# Nanobody design against a cold-shock DNA-binding domain

The starting design was a 122-residue nanobody (VHH) modelled against a cold-shock DNA-binding domain protein from the Terrabacteria group.

Target sequence: MGRQNGTIKWYNFNKGYGFITREDETEIFVSYRSIEGNGYADLREGQKVSFDVETGQKGLEAVRVRVLD

Starting nanobody: QVQLQESGGGLVQAGGSLRLSCAASGTTYDASWMGWYRQAPGKERELVAGILRAGLTNYADSVKGRFTISRDNAKNTVYLQMNSLKPEDTAVYYCAVILQEGWYSPSVKTYWGQGTQVTVSS

Predicted complex (target, then binder):
């Protein structure tokens, strides 16, 4: 799958995961370890991101998540 | 006011070790995330390591196996143990802290330290 764009629906730093709303309005899971390093400081609801999609233990996951702006 | 104080930097020969500390004060909550960034002259600031309140860690590829991040929640303090230091590790190291109260706090706040110099001579 190619690289996709989306928007952080929510991310919880206390639990270490969140969800991204994709361009087709579906949601995809993102975990703490899948966020590329410079993005942590800007990670918040409404933040635009790019990511790849992989299959994880709980279904599709966003990986290599990078903050855009 | 949340304030961060880094310490433990300095000059060290290649192969040596340093331990950085960063204490967060001015908050009644444990930090949701604590981490270390670094910036070398002429380069962009990059994440070195991060740790969630529950202890889950993430490291830059360039430091895996050499650096260890840890935290003491009672002291609201994050540590970076830096072993097998290389000249390429020379940078100003910045502590960063994210506070998030609950799931949907009105804002997620990121606080930065003033930085501590680490210089690794060959």
């Amino acid at each position: 799958m190619g690289r996709q764009n989306g928007t952080i629906k929510w991310y919880n730093f206390n639990k270490g995961y969140g969800f991204i709303t994709r361009e087709d309005e579906t949601e995809i899971f993102v975990s703490y370890r899948s966020i590329e390093g410079n993005g942590y400081a800007d990670l918040r609801e409404g933040q635009k991101v790019s990511f790849d999609v992989e299959t994880g233990q709980k279904g599709l996951e966003a990986v290599r998540v990078r903050v855009l702006d | 006011q949340v304030q961060l104080q880094e310490s433990g930097g300095g000059l060290v020969q290649a192969g040596g070790s340093l331990r950085l500390s960063c204490a967060a004060s001015g908050t009644t909550y444990d930090a949701s995330w604590m981490g270390w960034y670094r910036q070398a002259p002429g380069k962009e600031r990059e994440l070195v390591a991060g740790i969630l309140r529950a202890g889950l860690t993430n490291y830059a590829d360039s430091v895996k196996g050499r650096f260890t991040i840890s935290r003491d929640n009672a002291k609201n303090t994050v540590y970076l143990q830096m072993n097998s230091l290389k000249p390429e590790d020379t940078a100003v190291y910045y502590c960063a802290v994210i506070l998030q109260e609950g799931w949907y706090s009105p804002s997620v706040k990121t606080y930065w330290g003033q930085g501590t110099q680490v210089t690794v001579s060959s």

Residues are numbered sequentially along each chain, without an antibody numbering scheme. Binder W33, in CDR1, lay against the target's F13, Y32 and Y40. CDR2 gathered around target Y32 and R33, CDR3 covered the stretch from target W10 to Y17, and framework residues met target G37, N38, Y40 and A41.

All structures, and all judgments of whether binding rose, fell or held, came from computation rather than experiment. Each candidate was built on and compared with the parent sequence, meaning the best design up to that point.

## 1. S32T

Binder S32, in CDR1, rested against target F13 and hydrogen-bonded to N14. With threonine there, computed binding went down, and no reliable pose was obtained. Threonine keeps the hydroxyl but adds a methyl group, which may have been too much for a close fit.

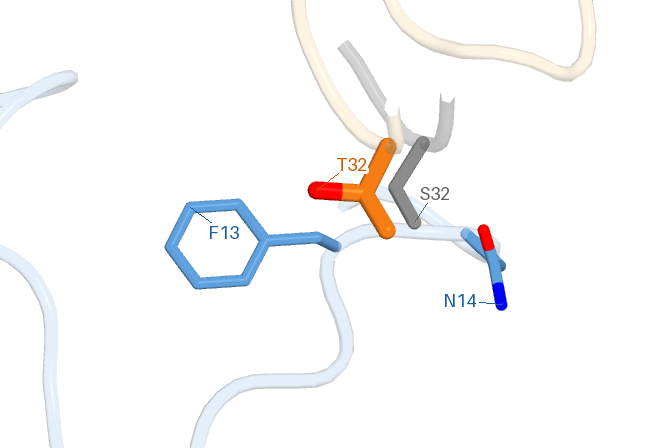
S32T is shown with target F13 and N14, with the old side chain in gray, the new one in orange and target residues in blue. Only one of the repeated predictions is pictured each time, with dashes for its possible hydrogen bonds; the text follows the consensus of the predictions, so the two can differ.

## 2. G50R/L56Y

In the binder's CDR2, the backbone of G50 hydrogen-bonded to target Y32, while L56 leaned on Y32 and R33. The candidate was expected to be a weaker binder and could not be placed with confidence. Both mutations added bulk near target Y32, so either could have crowded it.

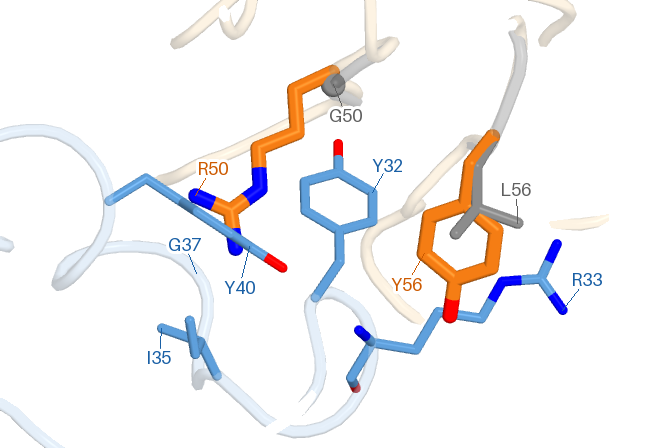
G50R/L56Y is laid onto the parent's pose, with target Y32, R33, I35, G37 and Y40.

## 3. R53N/Q100N

Binder R53 (CDR2) hydrogen-bonded to target N14. Binder Q100 (CDR3) lay against target N12 and F13, bonding to the backbone of Y11 and F13 and, through its own backbone, to N14. The result was a predicted loss, with an uncertain pose. Asparagine is polar but shorter than either original residue, and perhaps could not reach the same partners.

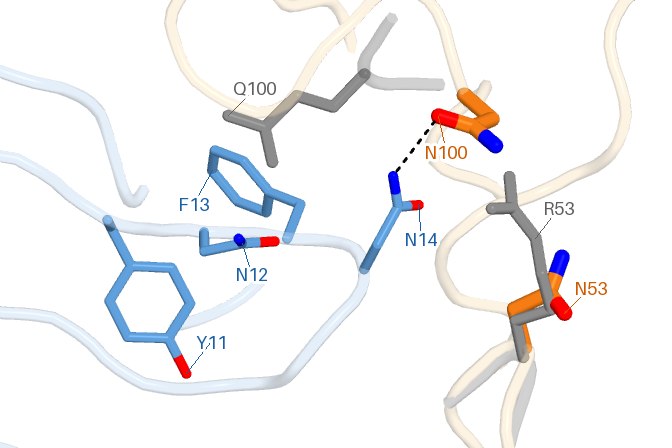
R53N/Q100N is shown with target Y11, N12, F13 and N14.

## 4. L52D/G102V

Binder L52 (CDR2) sat against the rings of target F13 and Y32, and G102 (CDR3) only grazed N12 and N14. The modelled interface deteriorated, leaving no trustworthy pose. A carboxylate is a poor substitute for leucine between aromatic rings, although valine could also have distorted CDR3.

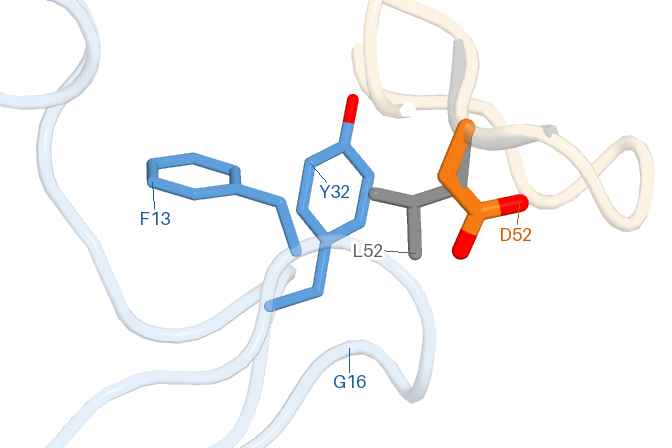
L52D is laid onto the parent's pose, with target F13, G16 and Y32.

## 5. I98V/W103E

In the binder's CDR3, I98 touched target F13, and W103 spread across W10, N12, K15 and Y17. The modelled interface improved, and this candidate became the parent sequence.

V98 still touched target F13, while E103 hydrogen-bonded to N12 through both side chain and backbone. Binder Y37 gained contact with target A41, and binder N58 gained a hydrogen bond to Y32 and contact with Y40. Binder Q100 lost its bond to the target Y11 backbone. Glutamate may have suited the polar edge around target N12 and K15 better than tryptophan, but the two mutations were not tested separately.

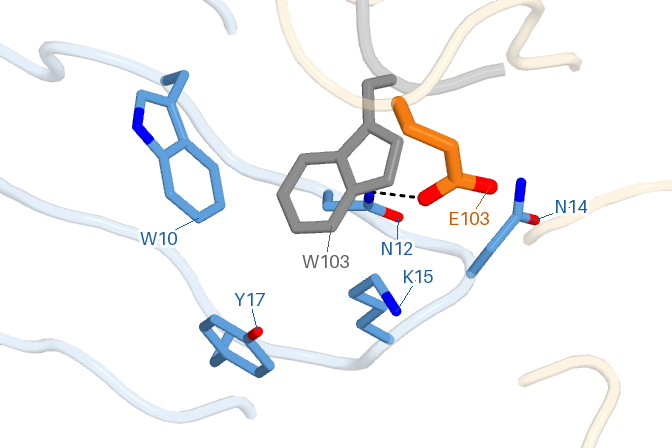
W103E is shown with target W10, N12, N14, K15 and Y17.

## 6. R53S/N58I

Binder R53 hydrogen-bonded to target N14, and N58, also in CDR2, bonded to Y32 while touching Y32 and Y40. These mutations were expected to reduce affinity, and the binding mode became unclear. Serine probably could not reach as far as arginine, and isoleucine has no side-chain group for hydrogen bonding, so either could have mattered.

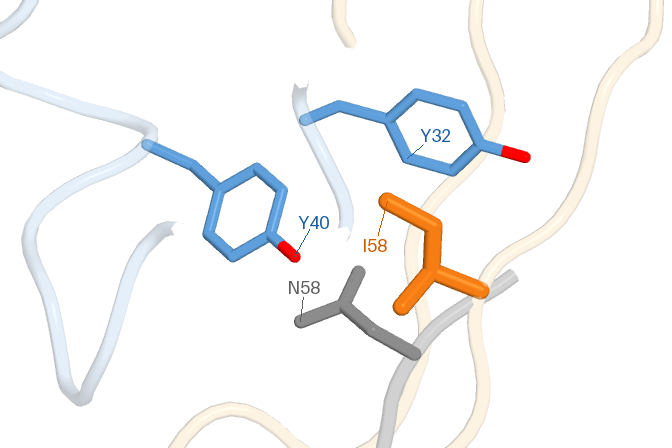
N58I is shown with target Y32 and Y40.

## 7. L52R/V108T

Binder L52 lay against target F13 and Y32, while V108 (CDR3) brushed F13, L43 and R44. Computed binding went down sharply, and no dependable pose emerged. Both mutations made nonpolar side chains near target F13 more polar, which plausibly spoiled the packing around its ring.

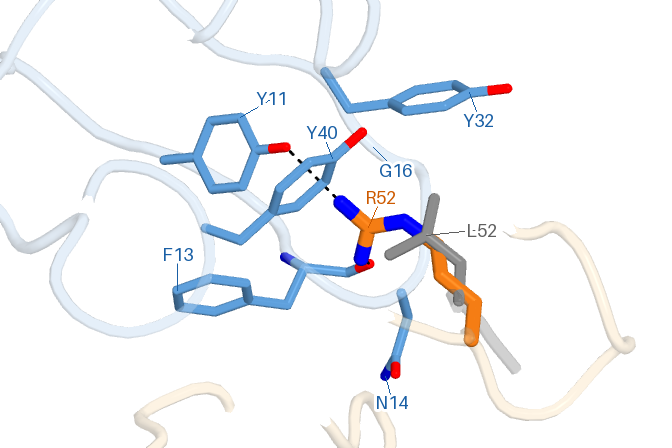
L52R is shown with target Y11, F13, N14, G16, Y32 and Y40.

## 8. S32Q/Q100Y

Binder S32 hydrogen-bonded to target N14, and Q100 nestled against N12, bonding to it and to the F13 backbone. The predicted loss was large, and the nanobody could not be positioned reliably. Threonine at binder position 32 had also fared poorly, suggesting little spare room there. Tyrosine at position 100 would, in addition, struggle to reproduce the glutamine's hydrogen bonds.

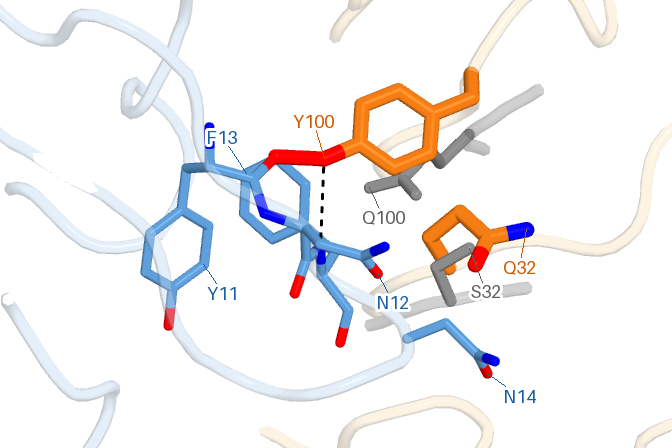
S32Q/Q100Y is shown with target Y11, N12, F13 and N14.

## 9. W33F/P106F

Binder W33 contacted target F13, Y32 and Y40 and hydrogen-bonded to Y32, whereas P106 (CDR3) only skimmed Y11. A weaker binder was predicted, with its placement in doubt. Phenylalanine is smaller than tryptophan and lacks its ring NH, so it may have served this aromatic cluster less well. Removing the proline could also have loosened CDR3.

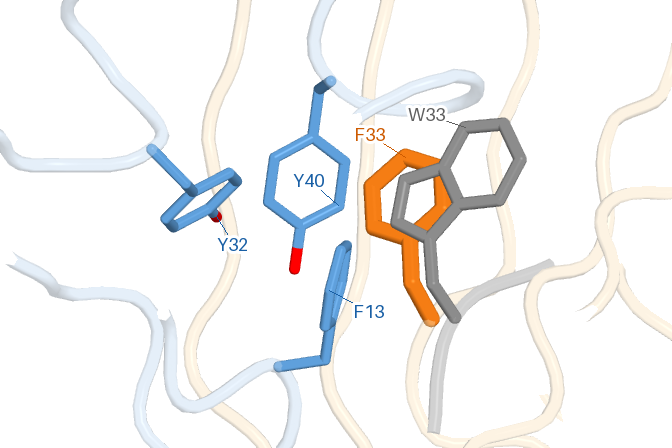
W33F is shown with target F13, Y32 and Y40.

## 10. S107R/V108I

In the binder's CDR3, S107 had no consistent partner on the target, and V108 lightly touched F13, L43 and R44. The pair gave a predicted gain and was carried into the parent sequence.

R107 likewise made no lasting contact, but I108 settled against target F13. Binder V98 gained contact with target A41, and binder Y37 exchanged its A41 contact for a bond to the N38 backbone. Binder L47 lost its packing against target G37, as did L52 against F13. Isoleucine's extra carbon offers the most direct explanation, though the arginine may have contributed.

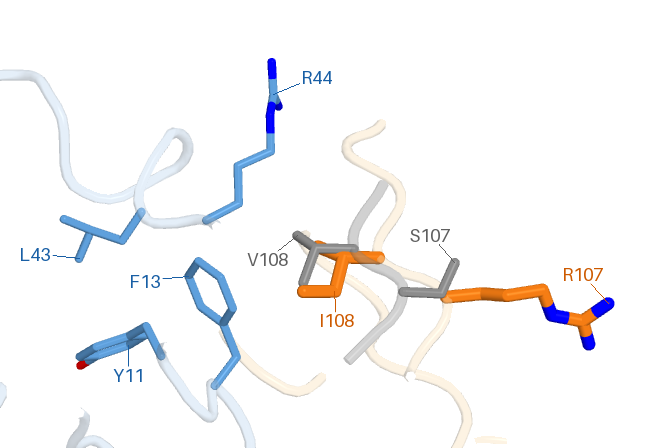
S107R/V108I is shown with target Y11, F13, L43 and R44.

## 11. G50R/L56P

Binder G50 was by now only in light contact with target Y32, and L56 still covered Y32 and R33. The modelled interface deteriorated severely, with no credible pose. Arginine again probably lacked room at binder position 50, and proline could have both bent the CDR2 backbone and given up the leucine's contacts.

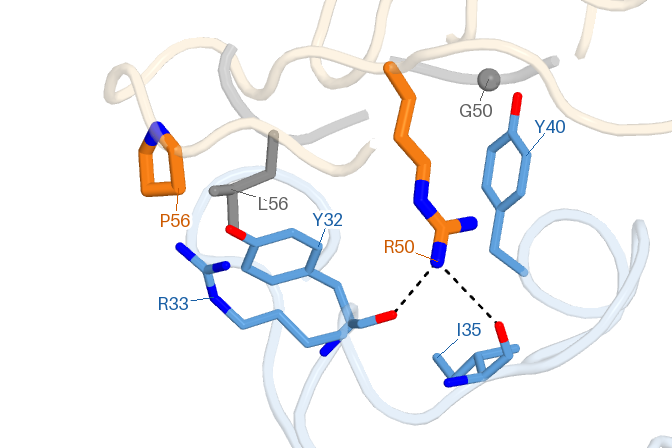
G50R/L56P is shown with target Y32, R33, I35 and Y40.

## 12. G102S

Binder G102, in CDR3, made only glancing contact with target N14. Serine was expected to reduce affinity greatly, and it left the pose unresolved. So slight a contact does not explain the result. The loop may need a backbone shape that glycine adopts most easily, which would also fit the loss in the G102V candidate.

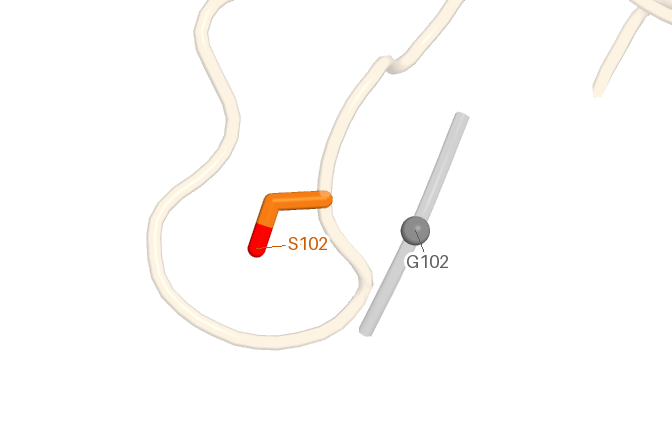
G102S is shown with no target residue close enough to be drawn.

## 13. L52Y/L56Y

Both binder leucines lay against target Y32, and L56 also reached R33. Computed binding went down.

Y52 hydrogen-bonded to target Y11 and touched F13, G16 and Y32, while Y56 kept Y32 but lost R33. Binder W33 lost its packing and hydrogen bond with target Y32, and binder N58 lost its bond to the same residue. The larger rings seem to have won new contacts at the cost of the established arrangement around that tyrosine.

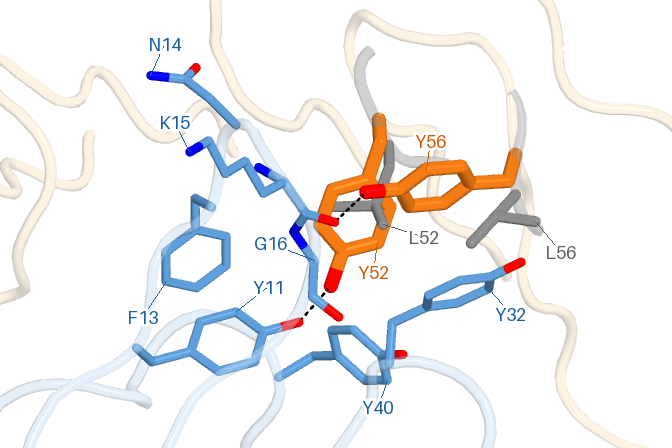
L52Y/L56Y is shown with target Y11, F13, N14, K15, G16, Y32 and Y40.

## 14. E103T

Binder E103 hydrogen-bonded to target N12 and N14. With threonine, the candidate was expected to be a much weaker binder, and no convincing pose was found. Tryptophan and glutamate had both reached this edge of the target, so the short, branched threonine may have fallen short or altered the loop.

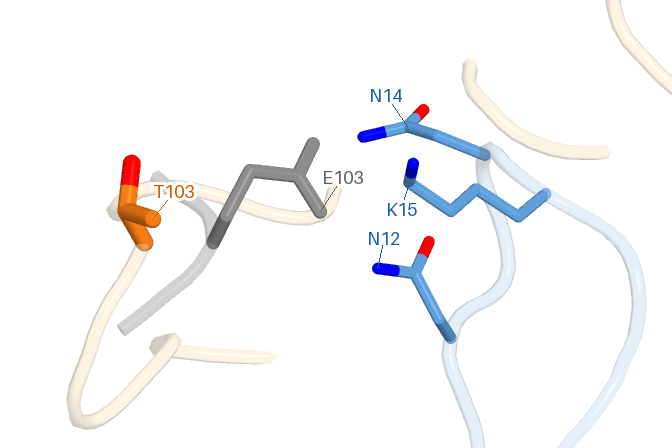
E103T is shown with target N12, N14 and K15.

## 15. A54D

Binder A54, in CDR2, had no persistent contact with the target. Aspartate produced a large predicted gain, making this the new parent sequence.

D54 also stayed clear of the target. Binder Y37 moved its hydrogen bond from the backbone of target N38 to that of G37 and regained contact with A41. Binder L47 shifted from target Y40 to G37, and binder N58 lost its bond to Y32. These changes do not readily explain the gain, which might reflect loop shape or longer-range charge effects.

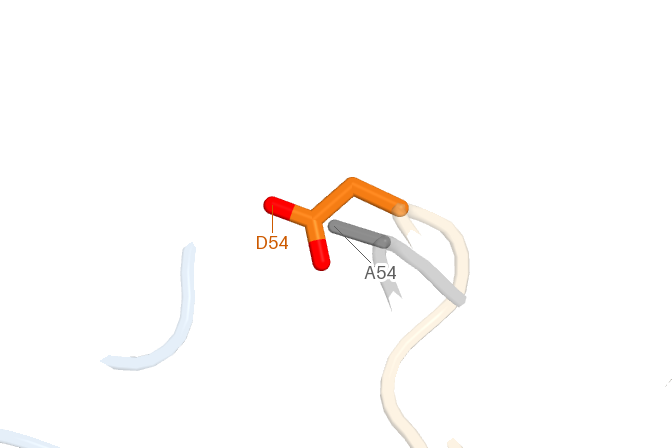
A54D is shown with no target residue near enough to be drawn.

## 16. I51L

Binder I51, in CDR2, only just met target Y32. Computed binding went down steeply with leucine.

L51 made no regular target contact. Binder W33 lost contact with target A41, and binder Y37 and L47 both lost their hold on target G37. This position usually faces the nanobody's core, so a different side-chain shape may have shifted the binding face.

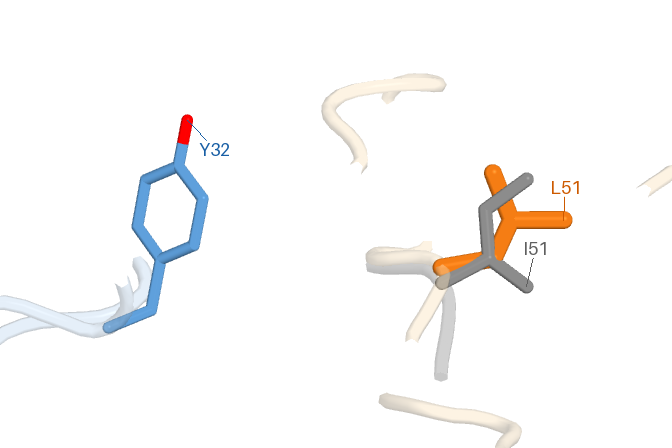
I51L is shown with target Y32.

## 17. T57Q/K109G

The backbone of binder T57 (CDR2) hydrogen-bonded to target R33, and K109 (CDR3) grazed R44. The modelled interface deteriorated, so the parent sequence was kept.

Q57 only brushed target Y32 and R33, and G109 had no stable contact. Binder E103 gained a backbone bond to target N12, along with packing and a salt bridge to K15, but binder Q100 lost its bond to N12 and its packing against N12 and N14. The losses at binder positions 57 and 100 apparently outweighed the new salt bridge.

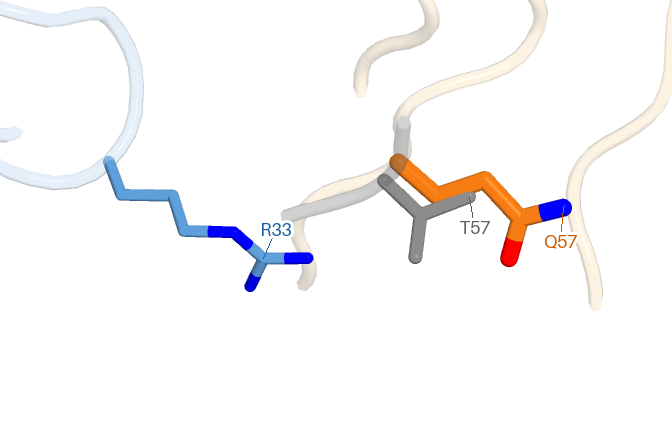
T57Q is shown with target R33.

## What the target wants from a binder

The best design was candidate 15, carrying A54D/I98V/W103E/S107R/V108I. It had a confidently modelled interface and was expected to bind far more strongly than the start.

Final nanobody: QVQLQESGGGLVQAGGSLRLSCAASGTTYDASWMGWYRQAPGKERELVAGILRDGLTNYADSVKGRFTISRDNAKNTVYLQMNSLKPEDTAVYYCAVVLQEGEYSPRIKTYWGQGTQVTVSS

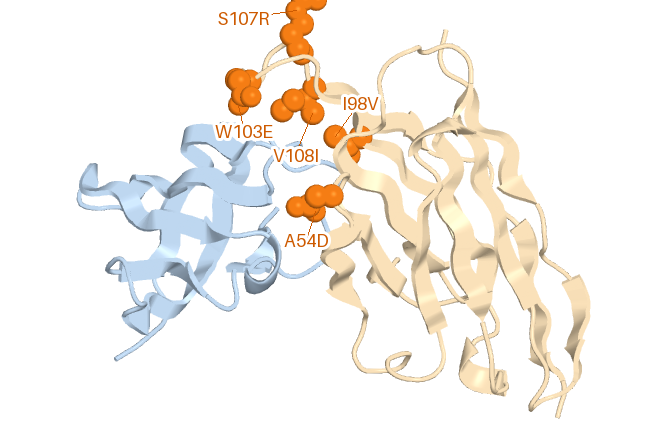
The whole final complex is shown with the target in pale blue, the binder in pale orange and the side chains that differ from the start as orange spheres.

The predictions favored nonpolar cover for the target's aromatic residues: binder W33 against Y32 and Y40, L52 and L56 around Y32, and V98 and I108 against F13. The target's N12 and N14 suited hydrogen-bonding partners of the right length, supplied by binder S32, R53, Q100 and E103. Binder Y37, L47, T110 and W112 held the target's loop from G37 to R44, largely through backbone hydrogen bonds and packing around A41.

The predictions also favored binder D54, I51 and G102, despite little or no direct contact. They disfavored enlarging binder S32, shortening E103 to threonine and, with less certainty because those mutations came in pairs, putting charge at position 52 or extra bulk around target Y32.